The target is the [ribosomal protein bS18]-alanine N-acetyltransferase from Idiomarinaceae.

Target sequence: MITLREALVTDASALHQLEQQSFSYDQIGMRSFRRLLKSPSAYCLLALNGEQLAGYAIVLHRQNSQYWRLYSMAISENCRGQGIGQQLLRHILRKAQEERKSGVRLEVKCDNQAAVRLYHRHGFEVTELLPNYYEDGSDGYKMQLSFDTAAVC

Starting nanobody, numbered sequentially along the chain: QVQLQESGGGLVQAGGSLRLSCAASGRFIEILLSGWYRQAPGKERELVATITSGGKTAYADSVRGRFTIARDNAKNTVYLQMNSLNPEDTAVYYCNALVLFDDGVTFNLYWGQGTQVTVSS

Co-folded model of the target and the binder:
Amino acid sequence: MITLREALVTDASALHQLEQQSFSYDQIGMRSFRRLLKSPSAYCLLALNGEQLAGYAIVLHRQNSQYWRLYSMAISENCRGQGIGQQLLRHILRKAQEERKSGVRLEVKCDNQAAVRLYHRHGFEVTELLPNYYEDGSDGYKMQLSFDTAAVC
Amino acid sequence: QVQLQESGGGLVQAGGSLRLSCAASGRFIEILLSGWYRQAPGKERELVATITSGGKTAYADSVRGRFTIARDNAKNTVYLQMNSLNPEDTAVYYCNALVLFDDGVTFNLYWGQGTQVTVSS
Repeated sequence: MITLREALVTDASALHQLEQQSFSYDQIGMRSFRRLLKSPSAYCLLALNGEQLAGYAIVLHRQNSQYWRLYSMAISENCRGQGIGQQLLRHILRKAQEERKSGVRLEVKCDNQAAVRLYHRHGFEVTELLPNYYEDGSDGYKMQLSFDTAAVC
Repeated sequence: QVQLQESGGGLVQAGGSLRLSCAASGRFIEILLSGWYRQAPGKERELVATITSGGKTAYADSVRGRFTIARDNAKNTVYLQMNSLNPEDTAVYYCNALVLFDDGVTFNLYWGQGTQVTVSS
């Protein structure tokens, strides 16, 4: 059973371990995790399978921005294929609407086809090609979902 | 595979107009992002205009107000209307498109072969 909750500073070690297992480059360090978890401009959401960390997402709220930025999302290898990324994303979109944001934007590696498909299915559009965006020289897409002002979801 | 075919280039006098077309063919569901780029001799390829799947557009400063990008989803074609052309617009124009394949899971970027635009003074 997957449950979602907001991260606490005491979760930093578990988040850092999953980050290290999930990424070769552009990793969030332990000091940065602690800073993000204390920051009023960051929102970190955990997915738990029982007591085990199954995934997380980190959202940044830039000063003077109407858009949330989905900064990082990672799913434990053991828990892939169970819709955890979808649950995290849907929760983030709902919270952004409750906070009356105009939408959510993100960057994603072009070769991460599963993530690109997930975002596209949830209404994100590709808005920009990002050549050589990542430390390993790989390309990215910039994607954005804008909420309608006339709609309530 | 997906192929992009540009057309509509040619020679035009300064102040004139041209309309470029980029027709996409092959097995795909949707064009997610498309754009026009240009490359003058001895220069790097530069962005001219883009259009998203939802129809949002963006333009380079050098062409804003003179060029218009549009798409016709029924024909899988992206257009670049170029007005008030000047000799500095002389270049090979390339289209690209990021598409979703008919397998519903694969996203790939494709480029056209280019079409020459020459603006005489």

All structures and changes in binding described here are computed, and none has been checked by measurement.

The first design carries Lys56Arg in the binder's CDR2, an edit predicted to be helpful. Lys56 hydrogen-bonds to target Ser146, whereas arginine forms a salt bridge with Glu125 on a target strand. Its longer, broader cationic group probably reaches that carboxylate more easily. This design becomes the parent.

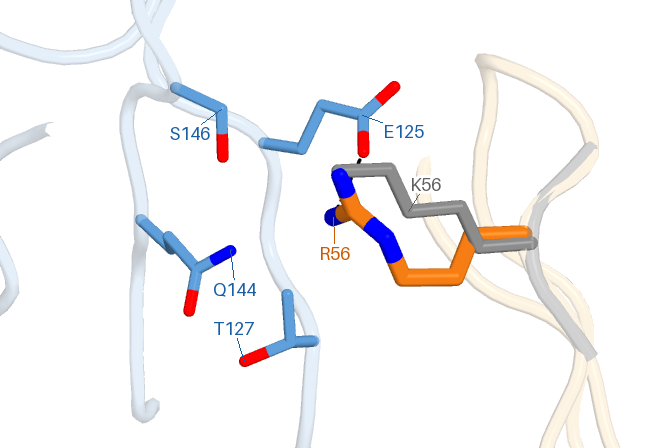
Lys56Arg near target Glu125 and Ser146, with the old side chain gray, the new one orange and target residues blue. Each close-up shows one of several predicted models, with close polar atoms joined by dashes; the text goes by what most predictions agree on, which may be fewer bonds.

Leu98Ile and Phe107Ser, both in CDR3, are together predicted to be very harmful. In the parent, Leu98 packs against target Val126 and Tyr141, and Phe107 lies along the target helix at Gln113, Val116, Arg117 and His120. The variant has no reliable pose. Losing the large ring is a plausible cause, but the edits are not separated.

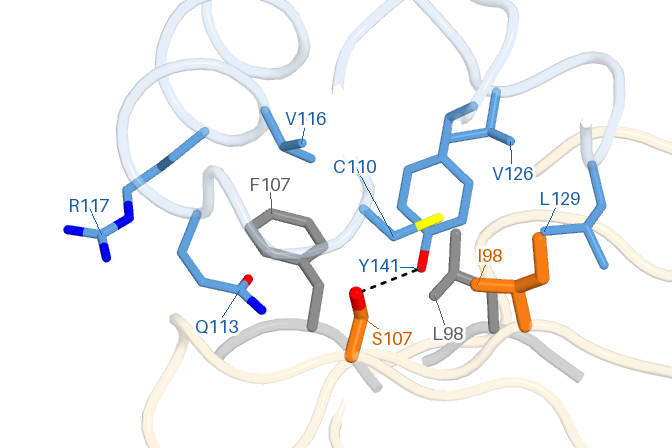
Phe107Ser and Leu98Ile with target Val116, Val126 and Tyr141.

Lys at binder position 109 comes next: the CDR3 edit Leu109Lys is predicted to be strongly harmful. Lysine keeps leucine's packing on target Leu129 and adds a salt bridge to Asp139, while binder Glu30 loses its hydrogen bond to target His120. These changes do not readily explain so large a setback.

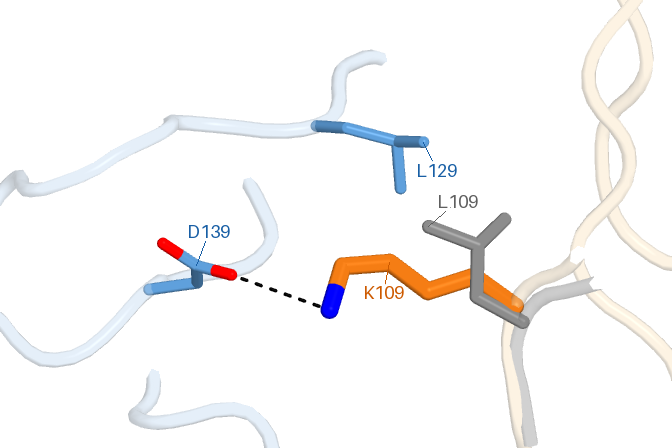
Leu109Lys with target Leu129 and Asp139.

Thr52Phe in CDR2 is predicted to be very harmful. The threonine hydrogen-bonds to target Glu125 and rests on Thr127, and with phenylalanine the complex cannot be modelled confidently. The ring has no hydroxyl to offer and may be too bulky this close to the strand.

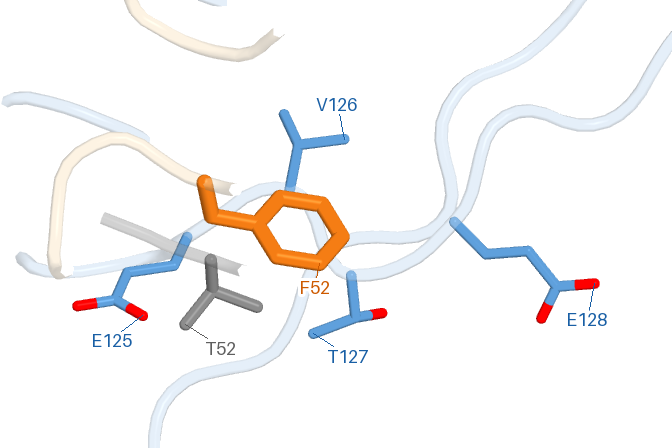
Thr52Phe with target Glu125 and Thr127.

Combining Thr52Ile in CDR2 with Leu100Phe, Thr106Val and Phe107Leu in CDR3 is predicted to be severely harmful. Binder Leu100 and Thr106 only graze target His120 and Gln113, respectively, so the removal of the Thr52 hydroxyl and the Phe107 ring is more suspect. No dependable pose emerges to test that inference.

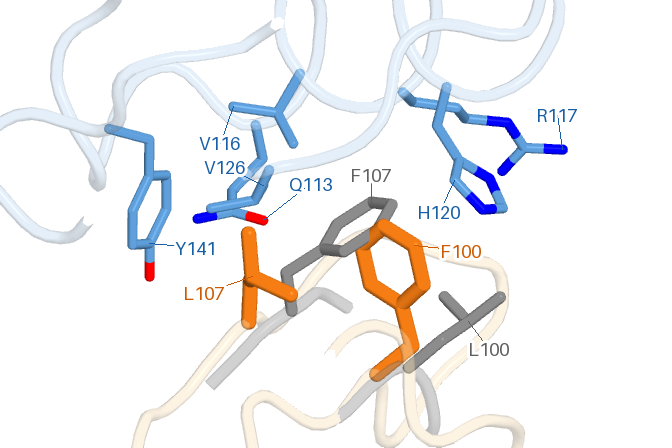
Phe107Leu and Leu100Phe with target Gln113, Val116 and His120.

Glu30Tyr in CDR1 with Ser53Tyr in CDR2 is predicted to be very harmful. Tyr30 preserves the hydrogen bond to target His120, and Tyr53, like serine, just brushes Glu125. However, binder Leu32 stops packing on target His120, and binder Phe107 on Gln113. The added rings may disturb the fit against the helix.

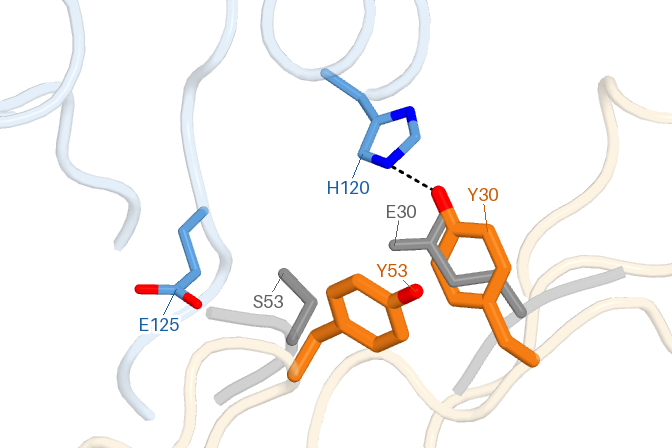
Glu30Tyr and Ser53Tyr with target His120 and Glu125.

Glu30Ala alone is predicted to be harmful, though less severely. Alanine cannot hydrogen-bond to target His120 and makes no lasting contact. Binder Phe107 also loses its packing on target Gln113 and Arg117, suggesting that Glu30 helps seat this parent on the helix.

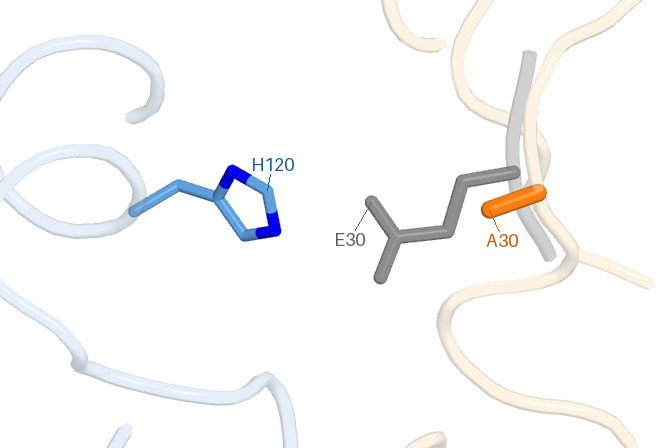
Glu30Ala with target His120.

The next design combines Leu32Ile and Leu33Thr in CDR1, Gly54Ser in CDR2 and Leu100Pro in CDR3, and is predicted to be highly harmful. In the parent, Leu32 contacts target His120, Leu33 spans the strand from Val126 to Leu129, and the Gly54 backbone hydrogen-bonds to Glu125. The variant's placement is uncertain. Threonine may cover too little of the strand, or proline may distort CDR3.

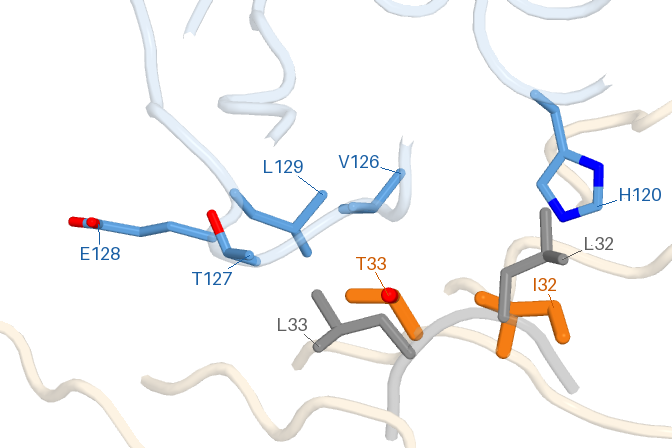
Leu33Thr and Leu32Ile with target His120 and Val126 through Leu129.

Glu30Ile, Leu32Thr, Val105Met and Phe107Gln are jointly predicted to be very harmful. All replace binder residues that face the target helix, including Val105 in CDR3, which packs on Arg117. No trustworthy pose results. Exchanging Leu32 and Phe107 for polar residues could weaken the nonpolar contact, though no single edit can be blamed.

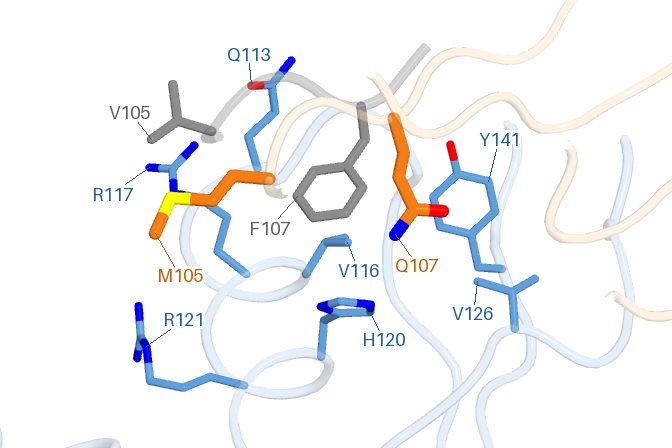
Phe107Gln and Val105Met with target Val116, Arg117 and His120.

Gly54Arg in CDR2 with Phe101Gly in CDR3 is predicted to be helpful. Arg54 retains the backbone hydrogen bond to target Glu125 and adds packing and a salt bridge there, while binder Ser53 gains a hydrogen bond to the same glutamate. Binder Phe107 shifts from target Gln113 toward Val126 and Tyr141, and the bond between binder Glu30 and target His120 disappears. Position 101 has no steady contact before or after, so charge pairing is the likelier explanation, although it is not isolated. Both edits enter the parent.

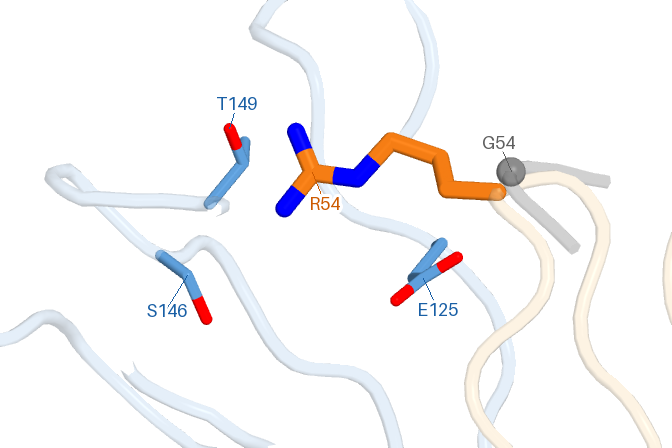
Gly54Arg with target Glu125, Ser146 and Thr149.

On this parent, Thr52Phe, Arg54Asn, Leu98Ile and Phe107Tyr are predicted to be very harmful as a set. They remove the hydroxyl and a positive charge facing target Glu125, and alter both CDR3 side chains that pack on Val126 and Tyr141. The pose is unreliable. Thr52Phe, already unfavorable alone, could be sufficient, which leaves tyrosine at 107 unresolved.

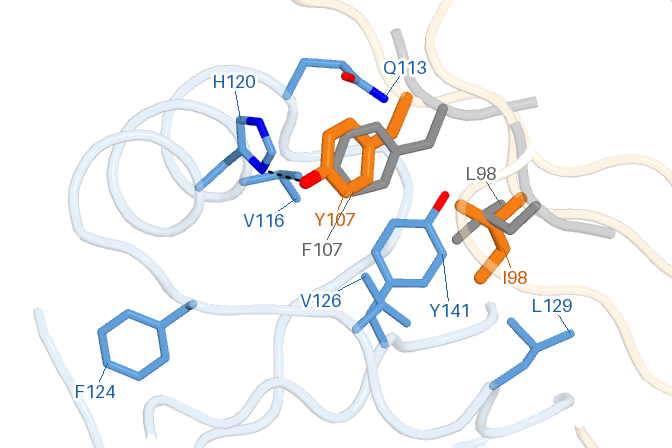
Phe107Tyr and Leu98Ile with target Val116, Val126 and Tyr141.

Leu98Val by itself is predicted to be strongly harmful. The shorter side chain keeps target Tyr141 but no longer reaches Val126. Binder Phe107 regains a backbone hydrogen bond to target Gln113, but binder Thr52, Ser53 and the Arg54 backbone lose theirs to Glu125. In this setting, the smaller residue may let the binder shift and loosen CDR2.

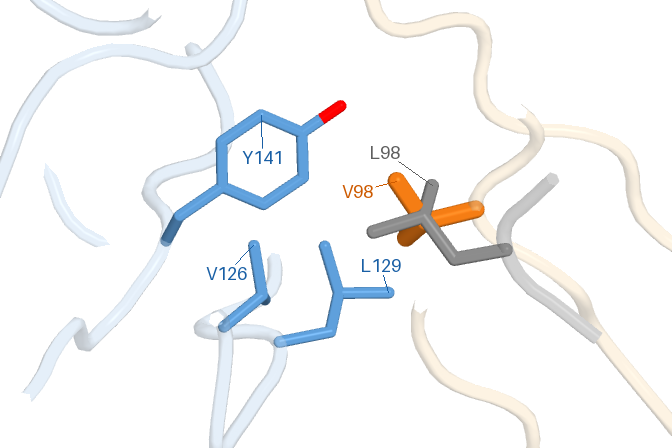
Leu98Val with target Val126, Leu129 and Tyr141.

Thr57Ile in CDR2 with Leu98Val, Asn108Glu and Leu109Lys in CDR3 is predicted to be helpful. Lys109 forms a salt bridge with target Asp139 and packs on Cys110 and Leu129. Val98 again contacts only Tyr141, which Glu108 now skims, and position 57 still has no steady contact.

The binder's framework also joins in: Tyr37 packs on target Leu129 and hydrogen-bonds to its backbone, and Leu47 meets Glu128. Meanwhile, binder Leu33 leaves target Leu129, and Ser53 and the Arg54 backbone lose their bonds to target Glu125. Because Leu98Val and Leu109Lys were each unfavorable alone on earlier parents, the gain appears to depend on the combination, perhaps through a reseating that engages the framework. All four edits are carried forward.

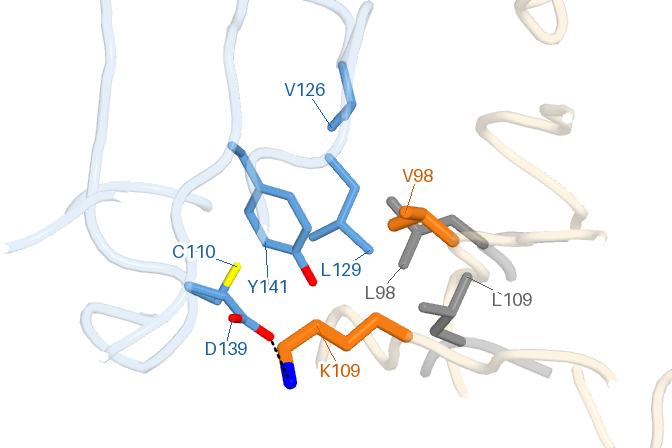
Leu109Lys and Leu98Val with target Cys110, Leu129, Asp139 and Tyr141.

Val105Ile is predicted to be harmless, with no clear benefit. Both side chains pack on target Arg117, so the extra carbon seems to add little. The parent keeps valine.

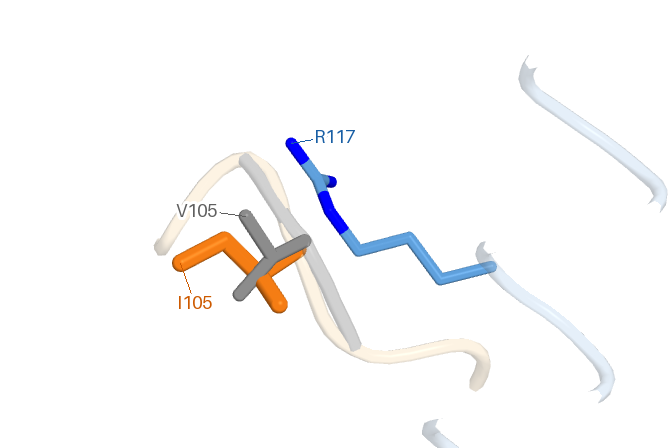
Val105Ile with target Arg117.

Leu32Gly with Lys109Met is predicted to be very harmful. Methionine still packs on target Leu129 but loses Cys110 and the Asp139 salt bridge, while glycine gives up a marginal contact with His120. Binder Tyr37 and Leu47 lose their packing, and binder Thr50 its hydrogen bond to the target Thr127 backbone. Lysine may anchor this arrangement, although a more flexible CDR1 could also contribute.

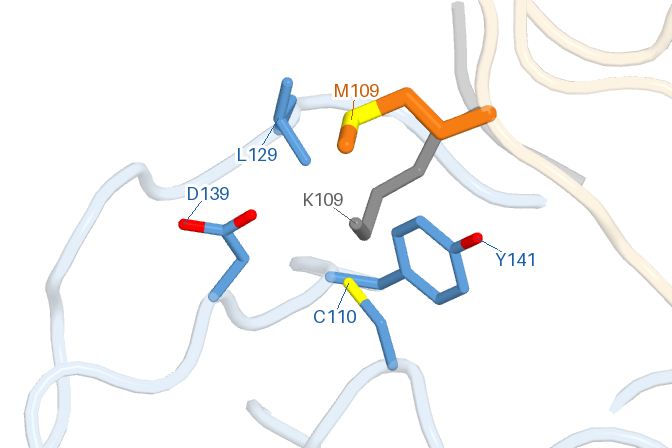
Lys109Met with target Cys110, Leu129 and Asp139.

The best design carries Gly54Arg, Lys56Arg, Thr57Ile, Leu98Val, Phe101Gly, Asn108Glu and Leu109Lys. Its interface is modelled confidently, and it is predicted to bind far better than the starting nanobody.

Final sequence: QVQLQESGGGLVQAGGSLRLSCAASGRFIEILLSGWYRQAPGKERELVATITSRGRIAYADSVRGRFTIARDNAKNTVYLQMNSLNPEDTAVYYCNAVVLGDDGVTFEKYWGQGTQVTVSS

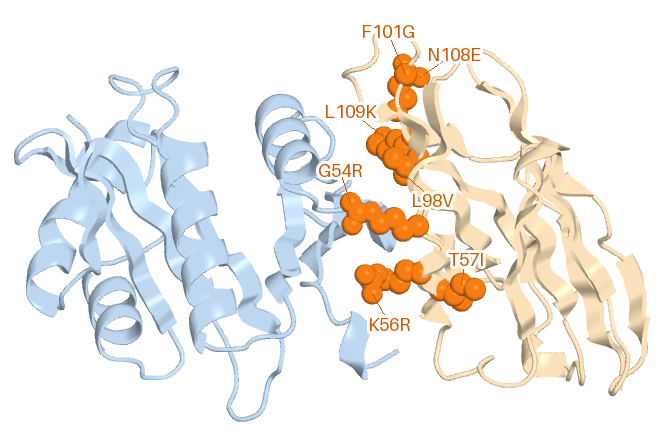
The final complex, with the target pale blue, the binder pale orange and side chains that differ from the start as orange spheres.

The predictions favor a binder that covers the target strand from Glu125 to Leu129 and the neighboring helix. Around Glu125, they favor a small hydroxyl-bearing residue at binder position 52 and arginines at 54 and 56. In the final model, Arg56 supplies the salt bridge and Arg54 hydrogen-bonds to the target Gly123 backbone. Binder Leu33 provides nonpolar cover for the strand, supported by framework Tyr37, Leu47 and Trp111. Binder Phe107 packs against target Val116, His120, Val126 and Tyr141, while valine or isoleucine at 105 suits Arg117.

Lysine at 109, paired with target Asp139, and valine at 98 are favored only in combination with their accompanying edits. The predictions argue against introducing either alone, placing phenylalanine at 52 or trimming Glu30 while it bonds to target His120. Replacing Phe107 also looks risky, although it was only tested alongside other edits.